The target was a DUF1905 domain-containing protein from Actinomycetota.

Target sequence: MDRYTVTAEVWLHPGEAGWHFVTLPSQVADQVRARNEGSGKPFGSVPARIELGGSAWSTSLFPDSKRDTYLVPIKAQVRGREGIEDGDEVTLTIVLR

Starting minibinder, 81 residues: QNKEALEELVDIFADVLTAFLTGDDNYEELKKQAEKELDKVKNLAERFKEKFKEAIKELGVDKSKEYLEILEELLDAIDDD

Structure prediction before any mutation:
Amino acid sequence: MDRYTVTAEVWLHPGEAGWHFVTLPSQVADQVRARNEGSGKPFGSVPARIELGGSAWSTSLFPDSKRDTYLVPIKAQVRGREGIEDGDEVTLTIVLR
Amino acid sequence: QNKEALEELVDIFADVLTAFLTGDDNYEELKKQAEKELDKVKNLAERFKEKFKEAIKELGVDKSKEYLEILEELLDAIDDD
């Protein structure tokens, strides 16, 4: 499976220049990790296309090895177009590449 | 093979950033490893290697802006190609 829909809260790391993330739920993160297991890189970044609202863009999922999950970076251009701020709940679709 | 270099750079920067944001106990070792991995990136000009190493050293020392801008530029390059 290479297409996952997630509803999660957008968060901002305090004290840094405005990077916002969505953390994948563990079930989705496990599926993403399992799908990439054959790449020889179980916790490396994962190329993906993200769909959110009217926006779509290519990025990489950031591995969070400590929590066995991935972070989805939400770049400033998308946040501006979609009106996304820290604390908002968003629904996004992740298409693995 | 510029796509391979871009993905390698994203891997390096994303791993260190995530370790920083999540309080990973291996954070300082990951920074050292990242500098070594930068030396191995093919077709990366020396001025960029020096710039990227400096950004890695300064992450978490009140100078994270350059690191984050570099990573954003790398991700934008992946997005357009």

The site lay across the target's strands and adjoining loops, where aromatic Trp19, Phe21 and Phe62 were bordered by Lys41, Lys66 and Lys75. The binder initially met it mainly through helices 1 and 4. All structures and binding changes described here were computed, not measured in the laboratory. Every replacement was made in the binder.

## Variant 1

With Asp24 to Asn, Leu71 to Ile and Ile78 to Ala, the binder was a weaker predicted hit than the starting design. Binder Leu71 had rested against target Trp19 and Phe62, while the other two residues only grazed the target. The variant could not be placed reliably, so the cause remained unclear.

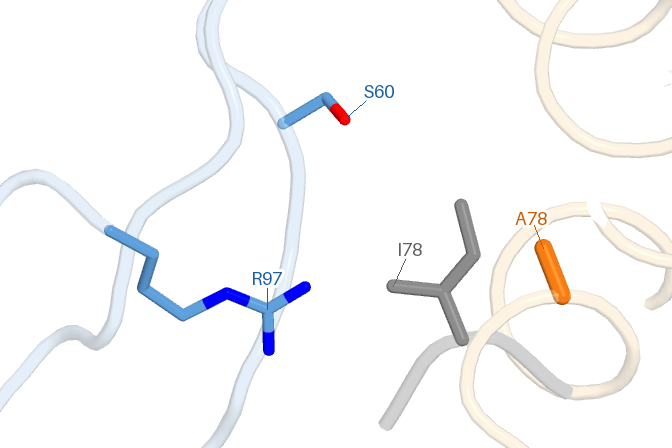
Ile78 to Ala near target Ser60 and Arg97, overlaid on the earlier pose, with the old side chain gray, the new one orange and target residues blue. The close-ups each come from a single predicted structure, whose polar contacts are dashed; some don't hold up in repeat predictions, and the text doesn't count them.

## Variant 2

Gly23 to Val with Asp79 to Asn was a predicted loss for binding. Gly23 had made a backbone hydrogen bond to target Lys66, and Asp79 had formed salt bridges with target Arg49 and Lys75. No dependable complex emerged. Valine may have strained the loop, or neutral asparagine may have sacrificed useful charge pairing.

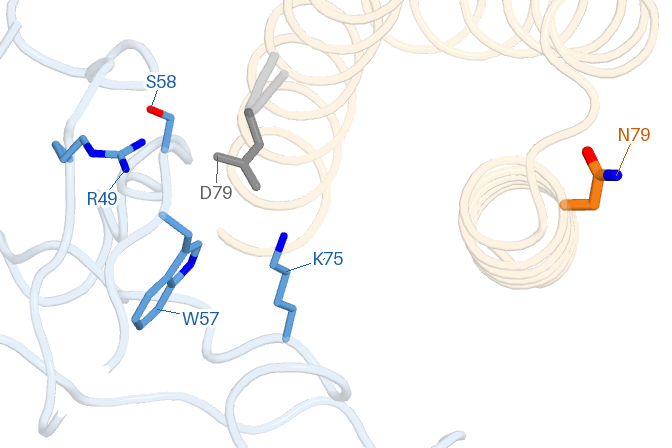
Asp79 to Asn, overlaid on the earlier pose, near target Arg49, Trp57, Ser58 and Lys75.

## Variant 3

In the variant with Leu21 to Ser and Leu71 to Ile, the modelled interaction was weakened, and its geometry was uncertain. Leu21 had lain against target His13 and Phe21, rings that a small, polar serine would probably cover poorly. Neither replacement was tested alone.

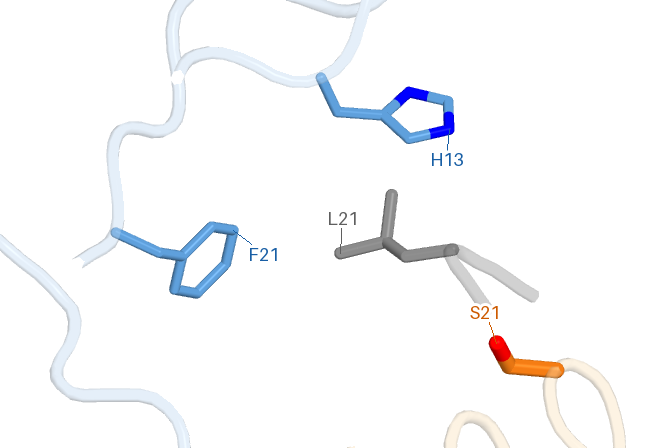
Leu21 to Ser, overlaid on the earlier pose, beside target His13 and Phe21.

## Variant 4

With Ala14 to Trp, Thr18 to Lys and Leu71 to Trp, the interface was predicted to bind worse. Binder Ala14 and Leu71 had both touched target Phe62, and Thr18 had met target Pro63 and Asp64. Two tryptophans might have crowded the same ring, though no trustworthy pose confirmed this.

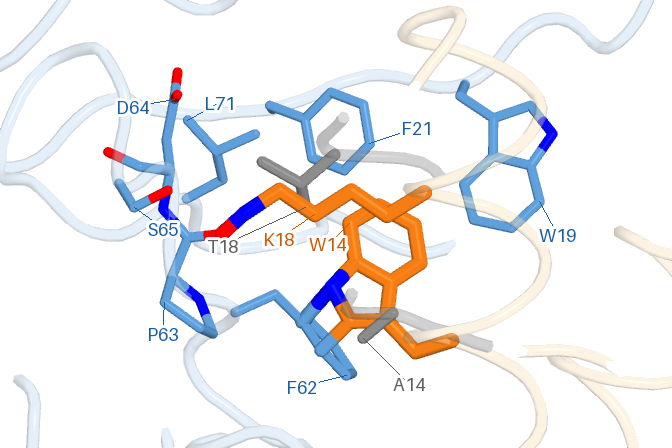
Thr18 to Lys and Ala14 to Trp near target Trp19, Phe21, Phe62, Pro63 and Asp64.

## Variant 5

Under Asp11 to Asn, Ala14 to Arg and Leu21 to Phe, predicted binding was impaired, and the binder's placement was unresolved. Asparagine removed the charge with which Asp11 had paired with target Lys41. Arginine may also have been too polar for the space beside target Phe62.

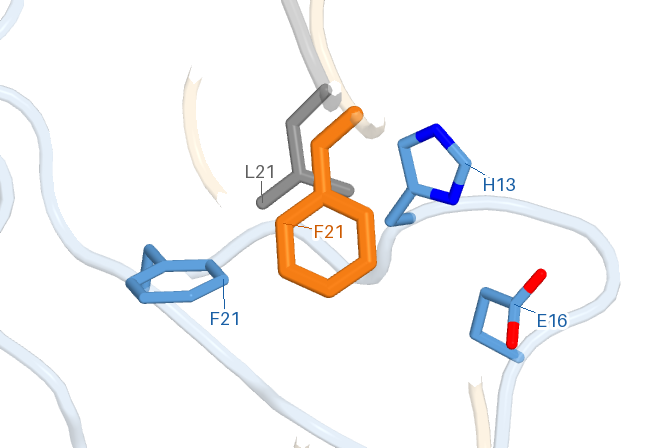
Leu21 to Phe, overlaid on the earlier pose, near target His13, Glu16 and Phe21.

## Variant 6

With Asp11 to Tyr, Phe20 to Val and Glu72 to Arg, computed binding deteriorated. Phe20 and Glu72 had been peripheral, whereas Asp11 had engaged target Lys41 and Ser45. Losing that acid was a plausible cause, but there was no reliable complex to examine.

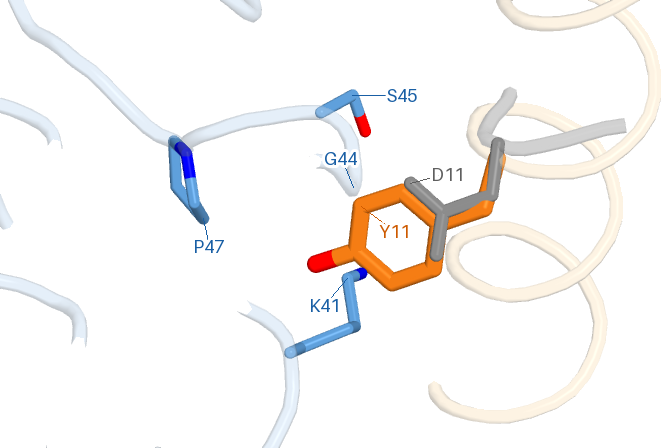
Asp11 to Tyr, overlaid on the earlier pose, near target Lys41, Gly44, Ser45 and Pro47.

## Variant 7

The binder with Asp24 to Val and Leu68 to Val was a weaker predicted hit, without a well-defined pose. Asp24 had only brushed target Lys66, but Leu68 had covered target Ala17 and Trp19, which the shorter valine might not reach. The starting sequence remained the best design so far.

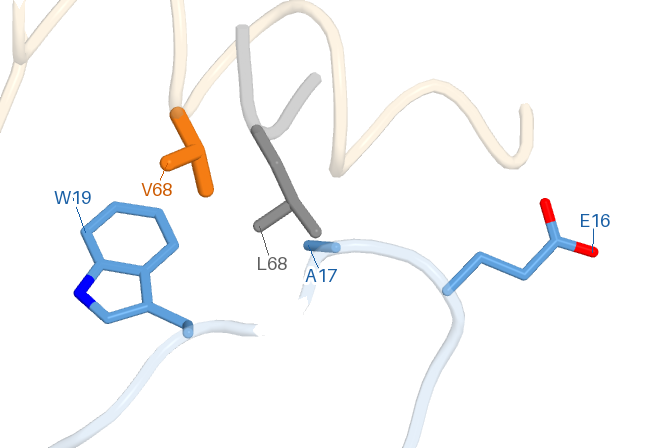
Leu68 to Val beside target Glu16, Ala17 and Trp19.

## Variant 8

Leu30 to Phe with Glu72 to Gln was a predicted gain for binding. In helix 4, Gln72 settled against target Trp19, which glutamate had scarcely reached, perhaps because a neutral amide is easier to bury beside a ring. In helix 2, Phe30 brushed target Ser65, where leucine had made no lasting contact. The gain came despite the loss of binder Asp76's salt bridge to target Lys75. Both replacements were carried forward.

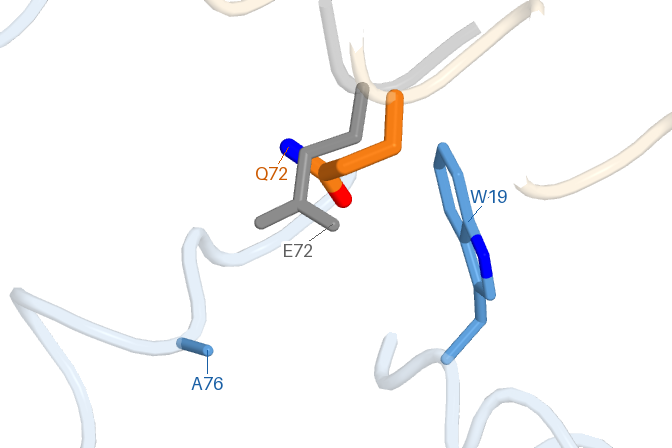
Glu72 to Gln near target Trp19 and Ala76.

## Variant 9

In the variant with Ala14 to Met, Leu21 to Ile and Glu54 to Lys, the modelled interaction was strengthened. Ala14 had reached only target Phe62, but Met14 also met Trp19, Phe21 and Pro73, suggesting that its flexible, nonpolar chain filled the space among them. Ile21 kept target His13 and Phe21 and added Trp11, while position 54 stayed outside the interface.

The binder also shifted, bringing its Leu17 onto target Trp19 and its Asp15 onto target Phe62. All three replacements were kept, their separate effects unknown.

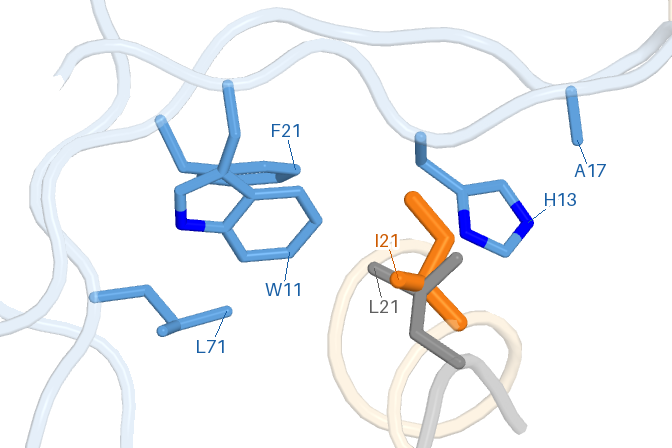
Leu21 to Ile among target Trp11, His13, Ala17, Phe21 and Leu71.

## Variant 10

With Ser64 to Arg and Gln72 to Val, the interface was predicted to bind far worse than the best design so far. Ser64 had sat against target Glu16 and Ala17, while Gln72 by now only skimmed target Trp19 and Ala76. No credible pose was found. Arginine may have been too bulky there, and valine generally suits helices poorly.

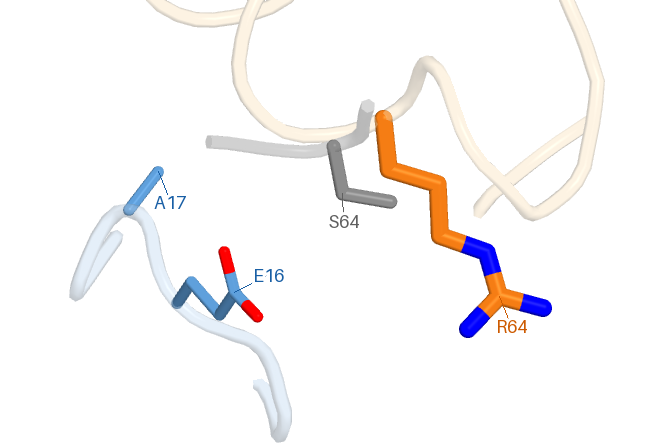
Ser64 to Arg beside target Glu16 and Ala17.

## Variant 11

Under Asp11 to Glu, Asp15 to Ala and Thr18 to Val, predicted binding was greatly improved. Glu11 gave up the salt bridge to target Lys41, but hydrogen-bonded to target Ser45 as well as Ser60 and leaned on Phe62. Ala15 retained target Phe43 and Phe62 without holding a charge against them. Val18, with a methyl in place of threonine's hydroxyl, kept target Phe21 and Phe62 and added target Leu71. Binder Ala34 also reached target Phe43.

Helix 1 probably now matched the aromatic surface better, and all three replacements were carried forward.

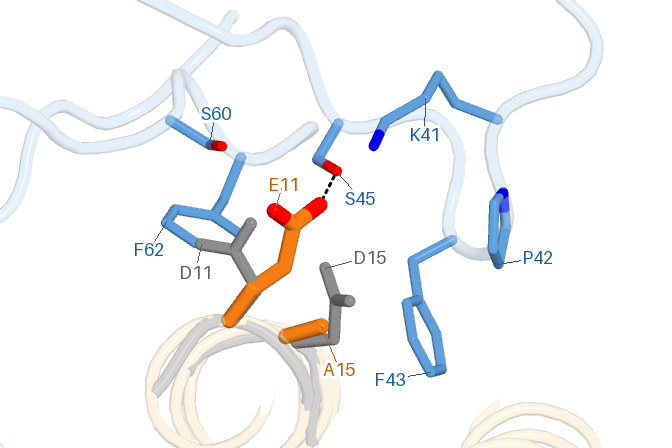
Asp11 to Glu and Asp15 to Ala near target Lys41, Phe43, Ser45, Ser60 and Phe62.

## Variant 12

With Met14 to Trp, Ser64 to Gly and Leu75 to Ala, computed binding deteriorated sharply. Trp14 kept methionine's partners, but Gly64 lost target Glu16 and Ala75 lost target Lys75. Binder Glu11 paired with target Lys41 while losing its bond to Ser60, and binder Leu17 left target Trp19. The rigid tryptophan may have displaced its neighbours as the smaller residues thinned the packing of helix 4.

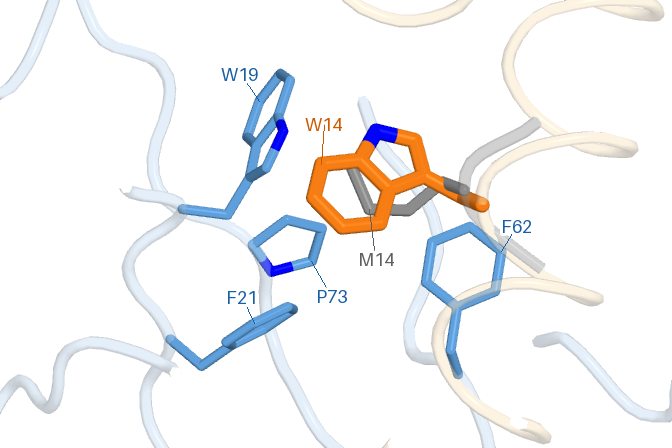
Met14 to Trp among target Trp19, Phe21, Phe62 and Pro73.

## Variant 13

The binder with Asn26 to Lys, Gln33 to Ile and Lys63 to Asp was predicted to be comparable to the best design so far. Positions 26 and 63 had no persistent target partners, which probably explained their tolerance of altered charge. Ile33 kept target Phe43 but lost Pro42. The replacements were not retained.

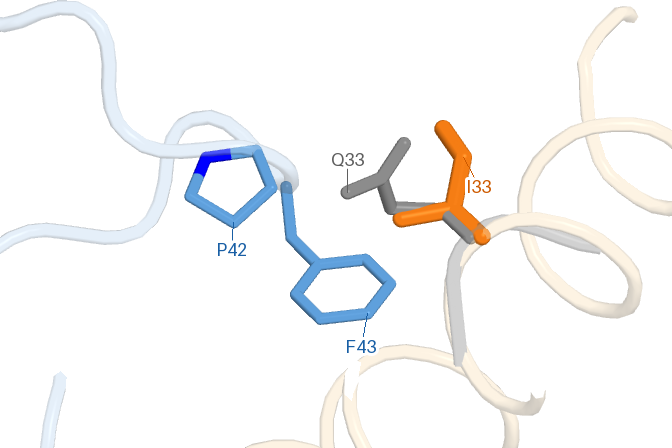
Gln33 to Ile beside target Pro42 and Phe43.

## Variant 14

Together, Ala15 to Leu, Leu17 to Val and Gln72 to Phe were a large predicted loss for binding. Leu15 still met target Phe43 and Phe62, and both Val17 and Phe72 lay against target Trp19. However, binder Phe20, Ala34 and Glu37 lost contact with target Ala17, Phe43 and Pro42, respectively. Extra bulk at position 15 may have held that last pair away from helix 2.

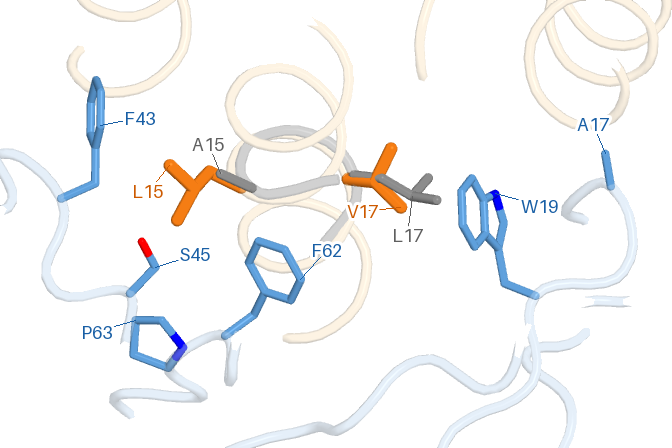
Ala15 to Leu and Leu17 to Val near target Ala17, Trp19, Phe43 and Phe62.

## Variant 15

In the variant with Ala15 to Glu, Phe30 to Val and Asp79 to Ala, the modelled interaction was greatly weakened. Glu15 put a charge back against target Phe43 and Phe62. Phe30 had come to rest on target Phe43, which Val30 hardly reached, while position 79 no longer engaged the target. Poorer nonpolar cover of Phe43 was a likely explanation.

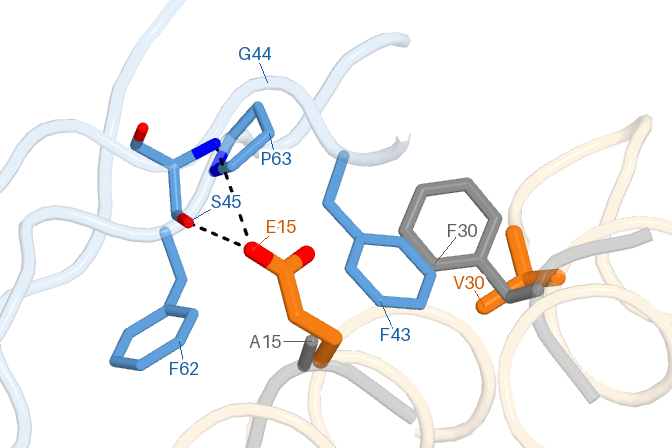
Ala15 to Glu and Phe30 to Val near target Phe43, Ser45 and Phe62.

## Variant 16

With Leu17 to Ser, Asp24 to Glu and Asp76 to Glu, the interface was predicted to bind far worse. The longer acids made new contacts: Glu24 hydrogen-bonded to target Ser65, and Glu76 formed salt bridges with target Lys75 and Arg81. Ser17 still touched target Trp19, but the binder moved, parting its Met14 from target Phe21 and its Val18 from target Leu71. Polar gains at the edge apparently could not repay lost central packing.

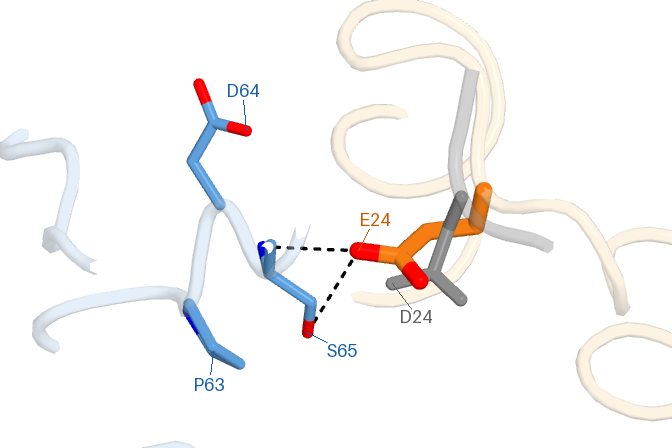
Asp24 to Glu near target Pro63, Asp64 and Ser65.

## What this target wants

Variant 11 was the best design overall, with predicted binding far better than at the start. It carried Glu11, Met14, Ala15, Val18, Ile21, Phe30, Lys54 and Gln72.

Final sequence: QNKEALEELVEIFMAVLVAFITGDDNYEEFKKQAEKELDKVKNLAERFKEKFKKAIKELGVDKSKEYLEILQELLDAIDDD

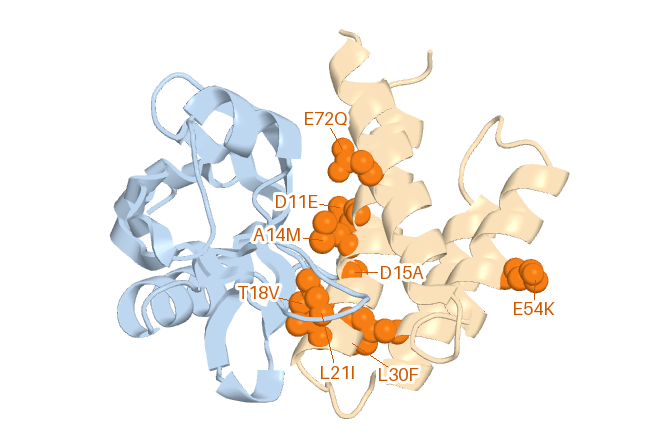
The final complex, with the target pale blue, the binder pale orange and side chains that differ from the start as orange spheres.

The predictions favored a largely nonpolar face on helix 1 against target Trp19, Phe21, Phe43 and Phe62. That face had flexible methionine at 14, small alanine at 15, leucine at 17, valine at 18 and isoleucine at 21, with Glu11 hydrogen-bonding to target Ser45 and Ser60. On its flanks, binder Phe30, Gln33, Ala34 and Glu37 gathered around target Phe43, while binder leucines 68, 71 and 75 covered target Trp19. A small serine at binder position 64 fitted against target Glu16, and binder Gly23 and Asp25 held target Lys66.

The predictions disfavored variants with tryptophan or arginine at 14, bulk or charge at 15, serine at 17 or 21, or shorter side chains at 30, 68 or 75. Because replacements were always combined, these preferences remained inferences. Overall, the predictions favored close nonpolar packing on the target's aromatic rings over additional salt bridges at the rim.